Interviewer: The target is a serine kinase from Propionibacteriaceae: MIPELSDHELTQALGRTPGRRERQAAGEVIWFDDDRVLLADLAVPGAGAGAVFDGLLDAAARVGHLTMVLDEPPVRAIVVDGALPGSRQAVAADGRAVLTLVLPRGFPAGAEIAAARLLADRLQ

The starting nanobody is: EVQLVESGGGLVQPGRSLTLSCAASGFNILYATMGWYRQAPGKQRELVAVIDITYTYYADSVKGRFTISRDNAKNSIYLQMNSLRPEDTALYYCAAKPFATFELYWGQGTQVTVSS

The predicted pose of the binder on its target:
């Protein structure tokens, strides 16, 4: 289940002011001007969120672009490079949820770290 | 299990159009970056177009002629190819990288041949 993130929280973390938001089947899409950010819970039925996160962590480490942001069990948070240039993904997980913010290019440096901390705060 | 099944390839004359389809199973395409790649004989596989919920990207060689799209209800992506040229001749592959796994999955490919 995705958290409700206020415009103030998003502005503070991402350095840009959010505009409209749309619920999609998969989560919430948040516009920053013409750029779109995805907020979603990646938890998979039949597997614990911890196992999902461990698998994600192992896969991300193999590509060499992993940053550990928080490791205070049961809550952990990372940042990884996204599939396309300039895209970055913040992930925070506990035993029940795997929250993500997927950022396209165009956000300030450090926005991905702050995003991961914001998601982790919602799990604590 | 993740599967990607391409269809829609064939032989067409230069200047004509063709639509490729890729049906995905084993994951929800909304939680993935999806794309089309192609490989011509004797060349390396190259990116053609990519789509995810955050944005859409095209290789310079196909901008304005090709359009990638998705149908979330059918868990499928498409590549509309207009104004086809002989140099578009290639084996076209559907690819997926789910946000939760970071693993890259490939379909079997569908052949597009543009010849007069």
């Amino acid at each position: 289940m995705i958290p409700e993130l206020s415009d103030h929280e998003l502005t503070q973390a991402l350095g840009r002011t959010p505009g409209r938001r749309e619920r999609q089947a998969a989560g919430e899409v948040i516009w920053f001007d013409d750029d779109r950010v995805l907020l979603a819970d990646l938890a998979v039925p039949g597997a614990g969120a911890g196992a999902v996160f461990d698998g994600l962590l192992d896969a991300a480490a193999r590509v060499g672009h992993l940053t550990m942001v928080l490791d205070e069990p049961p809550v952990r948070a990372i940042v990884v490079d996204g599939a396309l240039p300039g895209s970055r993904q913040a992930v925070a997980a506990d035993g029940r949820a795997v929250l993500t913010l997927v950022l396209p290019r165009g956000f300030p440096a450090g926005a991905e770290i702050a995003a991961a901390r914001l998601l982790a705060d919602r799990l604590q | 299990e993740v599967q990607l099944v391409e269809s829609g390839g064939g032989l067409v004359q230069p200047g004509r159009s063709l639509t490729l389809s890729c049906a995905a199973s084993g994951f929800n395409i909304l939680y993935a970056t999806m794309g089309w790649y192609r490989q011509a004989p004797g060349k390396q596989r190259e990116l053609v177009a990519v789509i995810d919920i955050t944005y859409t990207y095209y290789a310079d060689s196909v901008k304005g002629r090709f359009t990638i799209s998705r149908d979330n209800a059918k868990n499928s992506i498409y590549l509309q190819m207009n104004s086809l040229r002989p140099e578009d001749t290639a084996l076209y592959y559907c690819a997926a990288k789910p946000f939760a796994t970071f693993e890259l999955y490939w379909g079997q490919g569908t052949q597009v041949t543009v010849s007069s």

Designer: Every structure and outcome here is predicted rather than measured.

Interviewer: What does Y31P/T101M do to the binder?

Designer: It comes out far behind in the prediction. In CDR1, Tyr31 originally packs against target Ala26 and hydrogen-bonds to its backbone, while CDR3's Thr101 grazes target Ala59. The variant has no reliable placement. Proline cannot donate that bond, though either change could be responsible.

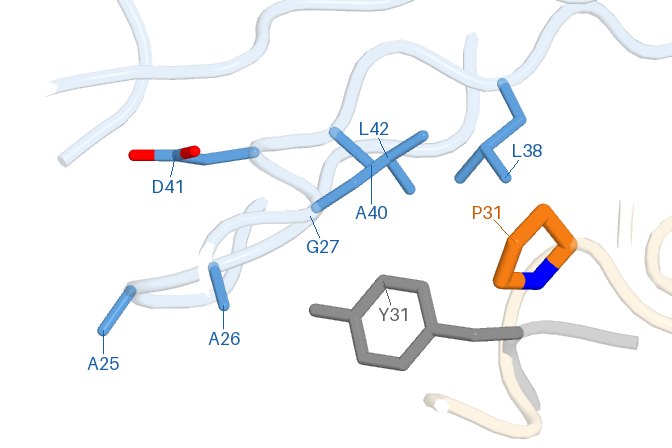
Y31P near target Ala26, with the old side chain gray, the new one orange and target residues blue. Dashes in these pictures mark polar contacts in a single prediction; the text follows the consensus of the predictions, so the two can differ.

Interviewer: And I53M, in CDR2?

Designer: It scores below the baseline. Ile53 rests against target Gln24, Val29 and Leu38. With methionine the pose is uncertain, so this patch may prefer a compact, branched side chain.

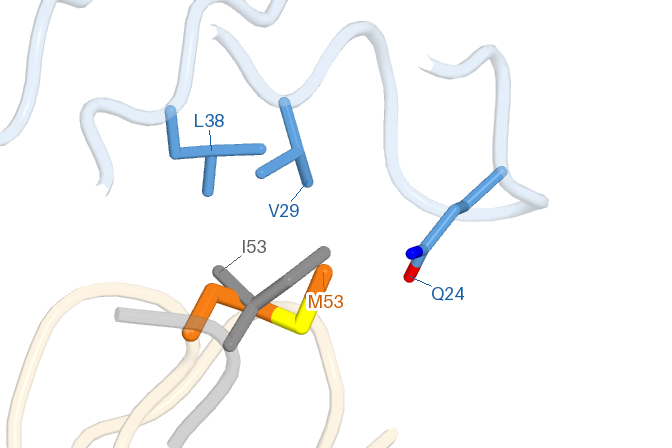
I53M beside target Gln24, Val29 and Leu38.

Interviewer: What about Y55W/E103Q?

Designer: The pair is expected to reduce affinity. CDR2's Tyr55 lies against target Leu84, and CDR3's Glu103 brushes target Arg62. No dependable complex emerges; added bulk or lost charge might be why.

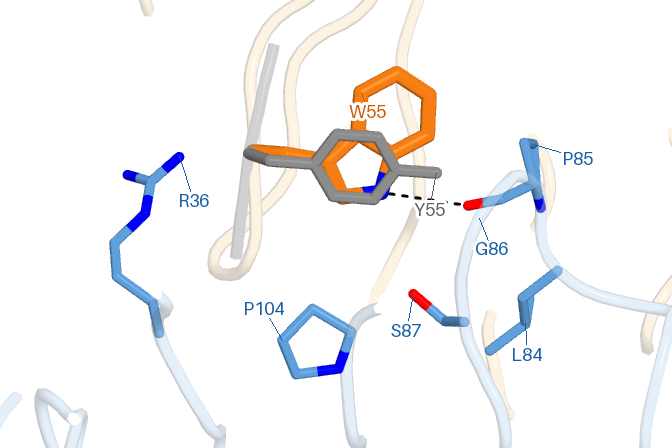
Y55W near target Leu84 and Pro104.

Interviewer: How does Y55E fare?

Designer: It comes out far ahead in the prediction and becomes the baseline. Glu55 keeps tyrosine's contact with target Leu84, adds Pro104 and forms a salt bridge with Arg105. Pairing opposite charges probably explains much of the gain.

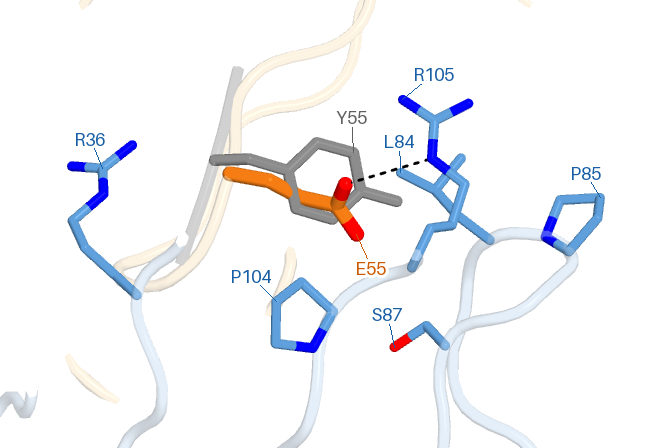
Y55E among target Leu84, Pro104 and Arg105.

Interviewer: What happens with I53L/T54F?

Designer: That step scores far below the baseline. Ile53 contacts target Val29 and Leu38, while Thr54 nestles among target Arg36, Val37, Val102 and Pro104. The variant's placement is unclear, but phenylalanine may be too large for threonine's niche.

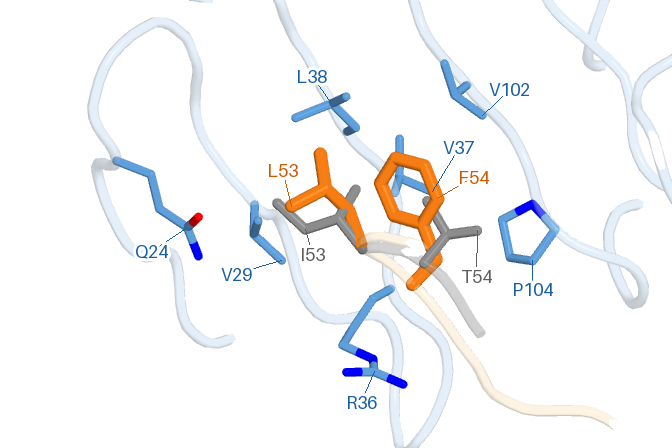
I53L/T54F laid onto the baseline's pose, near target Val29, Arg36 and Val102.

Interviewer: And F99I, in CDR3?

Designer: Predicted affinity falls sharply, and no convincing pose remains. Phe99 sits against target Leu38, Leu42 and Val102, with a backbone hydrogen bond to Gln89. Isoleucine is also hydrophobic, so the ring's size and flat shape seem to matter.

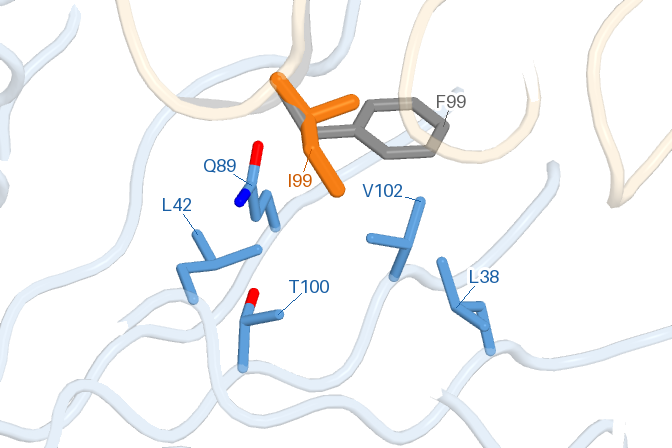
F99I among target Leu38, Leu42 and Val102.

Interviewer: Where does A100W/E103D land?

Designer: Behind the baseline in the prediction. Like alanine, Trp100 only skims target Leu42, Val52 and Leu56, now with Gly55 too. Asp103 retains the salt bridge to target Arg62. Binder Phe102 gains target Val63 and His65, while binder Glu55 loses Pro104. These mixed shifts leave the decline unexplained.

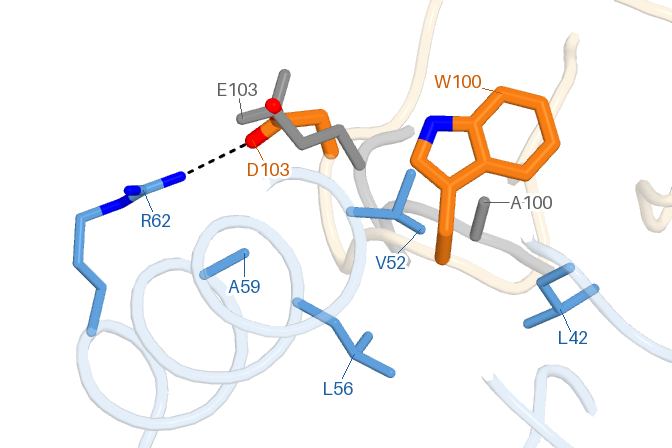
A100W/E103D near target Leu42, Leu56 and Arg62.

Interviewer: What of L30Y/F99N?

Designer: It scores far below the baseline, without a trustworthy pose. CDR1's Leu30 has no steady contact to lose, so suspicion falls on replacing Phe99 with a small polar residue against the target's hydrophobic patch.

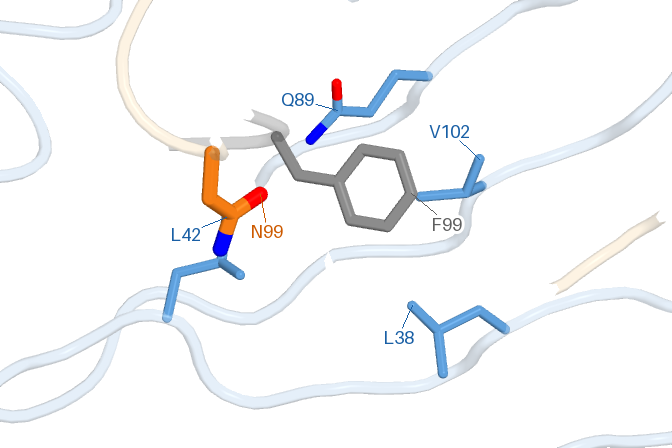
F99N laid onto the baseline's pose, near target Leu38, Leu42 and Val102.

Interviewer: And I53L/E55Y?

Designer: This is expected to reduce affinity greatly. Leu53 keeps target Val29 and Leu38. Tyr55 retains target Leu84 but loses Pro104 and trades the Arg105 salt bridge for a hydrogen bond, while binder Tyr57 leaves Leu84. The missing charge is a plausible cause, though leucine may contribute.

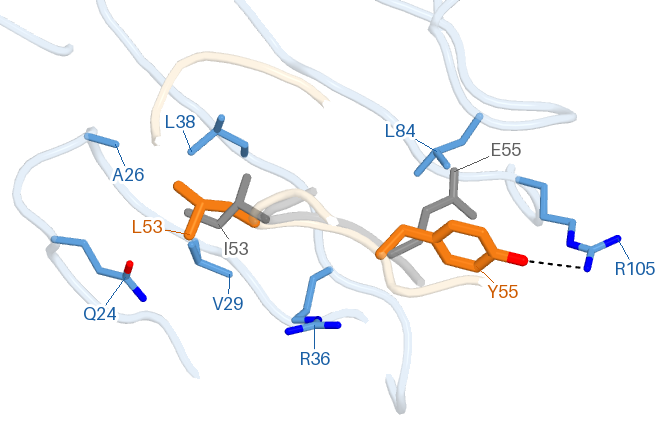
I53L/E55Y with target Val29, Leu38, Leu84 and Arg105.

Interviewer: How about Y31F/E55Y?

Designer: It comes out behind in the prediction. Phe31 extends from target Ala26 to Ala25, Gly27, Leu38 and Ala40. However, Tyr55 shifts to target Pro85 and Gly86, giving up Leu84, Pro104 and Arg105. Broader packing apparently cannot offset those losses.

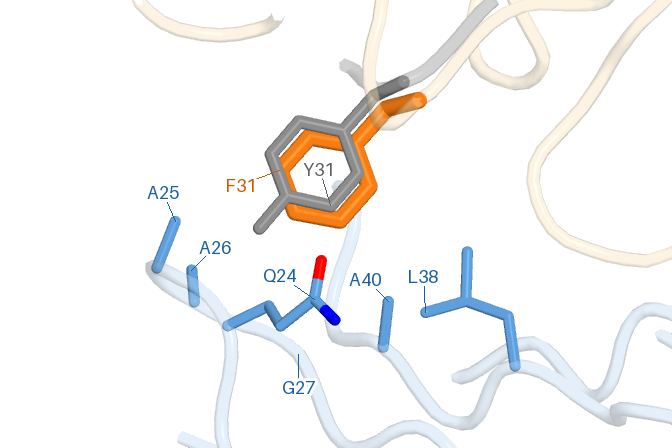
Y31F near target Ala26, Leu38 and Ala40.

Interviewer: What does Y57E/F99N give?

Designer: A large drop in predicted affinity. CDR2's Tyr57 normally leans on target Leu84 and Arg105, and Phe99 covers the target's Leu38 patch. With both rings gone the complex is uncertain, and the two effects cannot be separated.

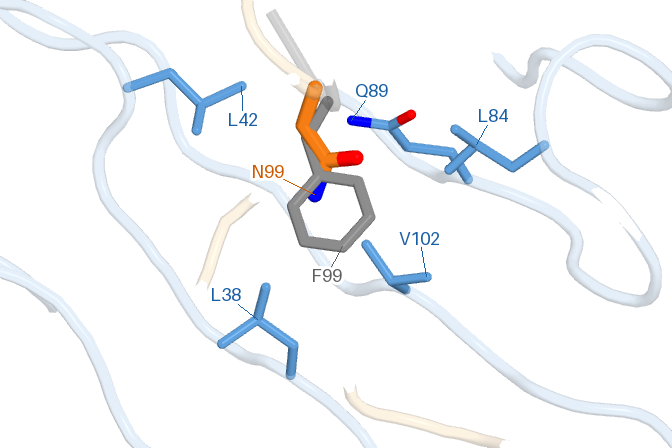
F99N beside target Leu38, Leu42 and Val102.

Interviewer: And F99S/F102Y?

Designer: That falls far behind in the prediction, with no settled placement. In the baseline, CDR3's Phe102 touches target Leu56, Val80 and Gln89. Serine probably cannot fill Phe99's hydrophobic site, so this step says little about tyrosine.

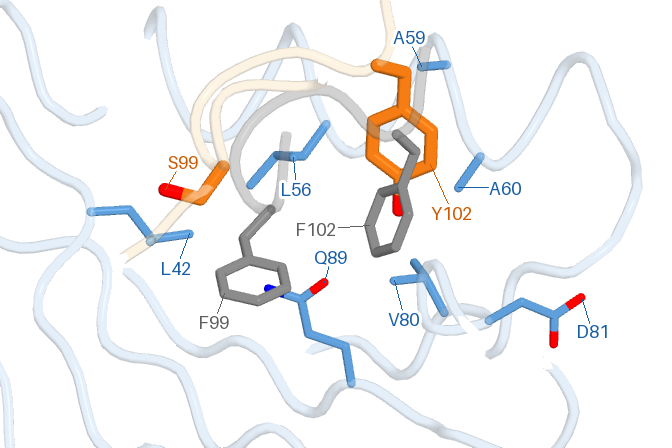
F99S/F102Y near target Leu42, Leu56 and Val80.

Interviewer: How does T33A/T54F do?

Designer: It scores far below the baseline. CDR1's Thr33 contacts target Ala83, and alanine offers less surface. The pose is again doubtful with phenylalanine at 54, suggesting crowding near target Arg36, though that change is never isolated.

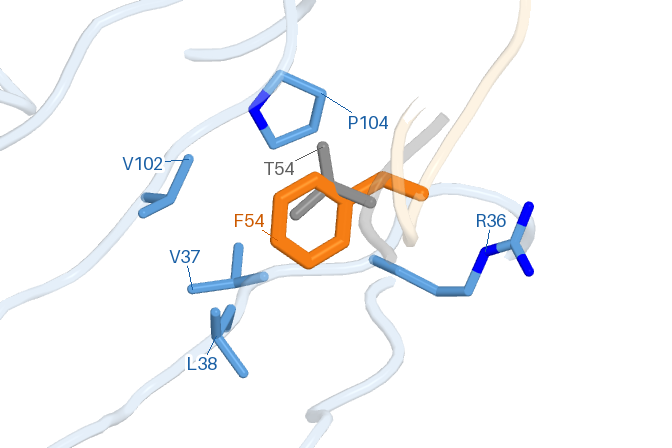
T54F among target Arg36, Val37, Val102 and Pro104.

Interviewer: What about L30Y/T33W?

Designer: It is expected to enhance affinity, and both changes carry forward. Where leucine had no steady partner, Tyr30 meets target Gln24, Ala25 and Leu38 and hydrogen-bonds to Gln24's backbone. Trp33 keeps target Ala83 and adds Gly82, Gln89 and Val102. Either ring may help by reaching more surface.

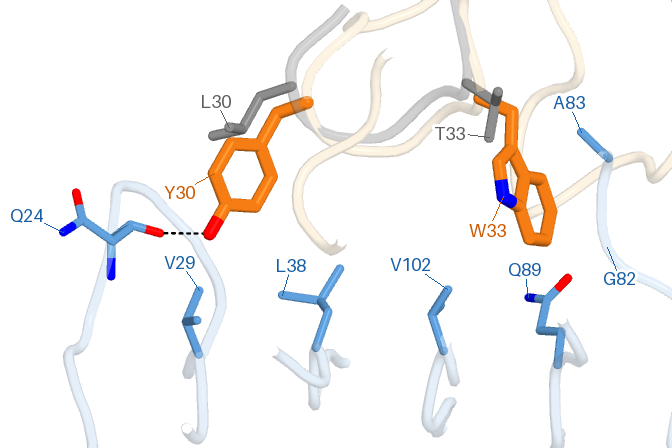
L30Y/T33W with target Gln24, Leu38, Ala83 and Gln89.

Interviewer: And W33N/F102Y?

Designer: It scores above the baseline and replaces it. Asn33 retains only target Ala83. Tyr102 keeps target Leu56, Ala59 and Val80, exchanges Ile78 and Val91 for Ala60 and Asp81, and hydrogen-bonds to Asp81's backbone as binder Lys97 loses its bond there. The hydroxyl may anchor the ring, but neither change earns sole credit.

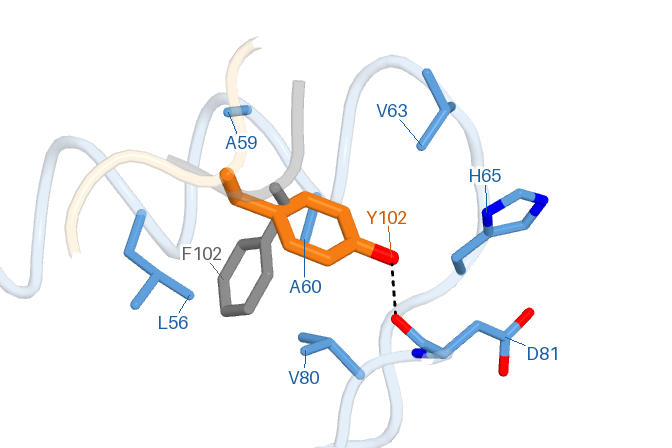
F102Y among target Leu56, Ala60, Val80 and Asp81.

Interviewer: What happens with A100S/Y102L?

Designer: The prediction puts it behind. Ser100 touches target Leu42 as alanine does. Leu102 holds target Leu56 and Val80 but loses Ala59, Ala60 and Asp81, including the hydrogen bond, probably because it lacks tyrosine's reach and hydroxyl.

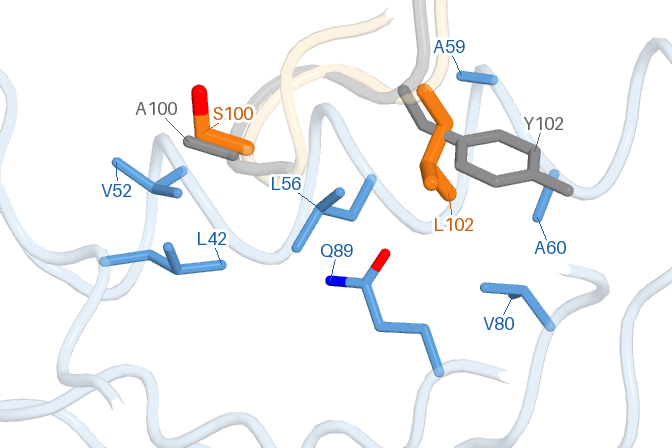
A100S/Y102L near target Leu42, Leu56 and Val80.

Interviewer: Which design is best overall?

Designer: The one carrying L30Y/T33N/Y55E/F102Y, far ahead of the start in the prediction: EVQLVESGGGLVQPGRSLTLSCAASGFNIYYANMGWYRQAPGKQRELVAVIDITETYYADSVKGRFTISRDNAKNSIYLQMNSLRPEDTALYYCAAKPFATYELYWGQGTQVTVSS

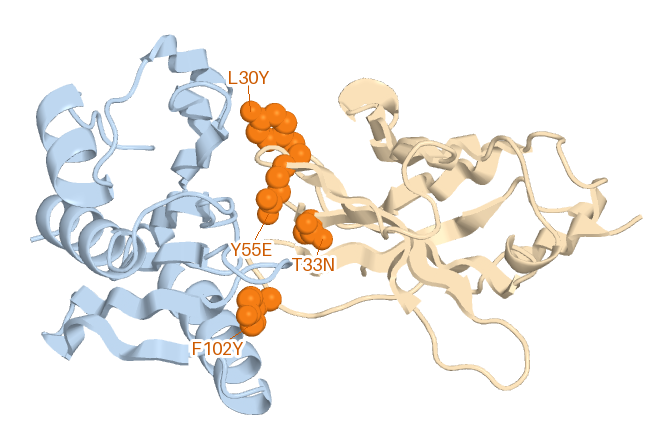
The final complex, with the target pale blue, the binder pale orange and side chains differing from the start as orange spheres.

Interviewer: What does this target want from a binder?

Designer: The predictions favor hydrophobic packing flanked by charge pairs. Single changes give the clearest evidence: binder Glu55 facing target Arg105, aromatic Phe99 on target Leu38, Leu42 and Val102, and branched Ile53 on target Val29 and Leu38.

Paired changes more tentatively support a small Thr54, an acidic residue at 103 facing target Arg62, and tyrosines at 30 and 102 that both pack and hydrogen-bond, to target Gln24 and Asp81 respectively. Binder position 33 accepts quite different sizes.

The predictions argue against losing the ring at 99 or the negative charge at 55 and, less certainly, against bulk at 54 or proline at 31.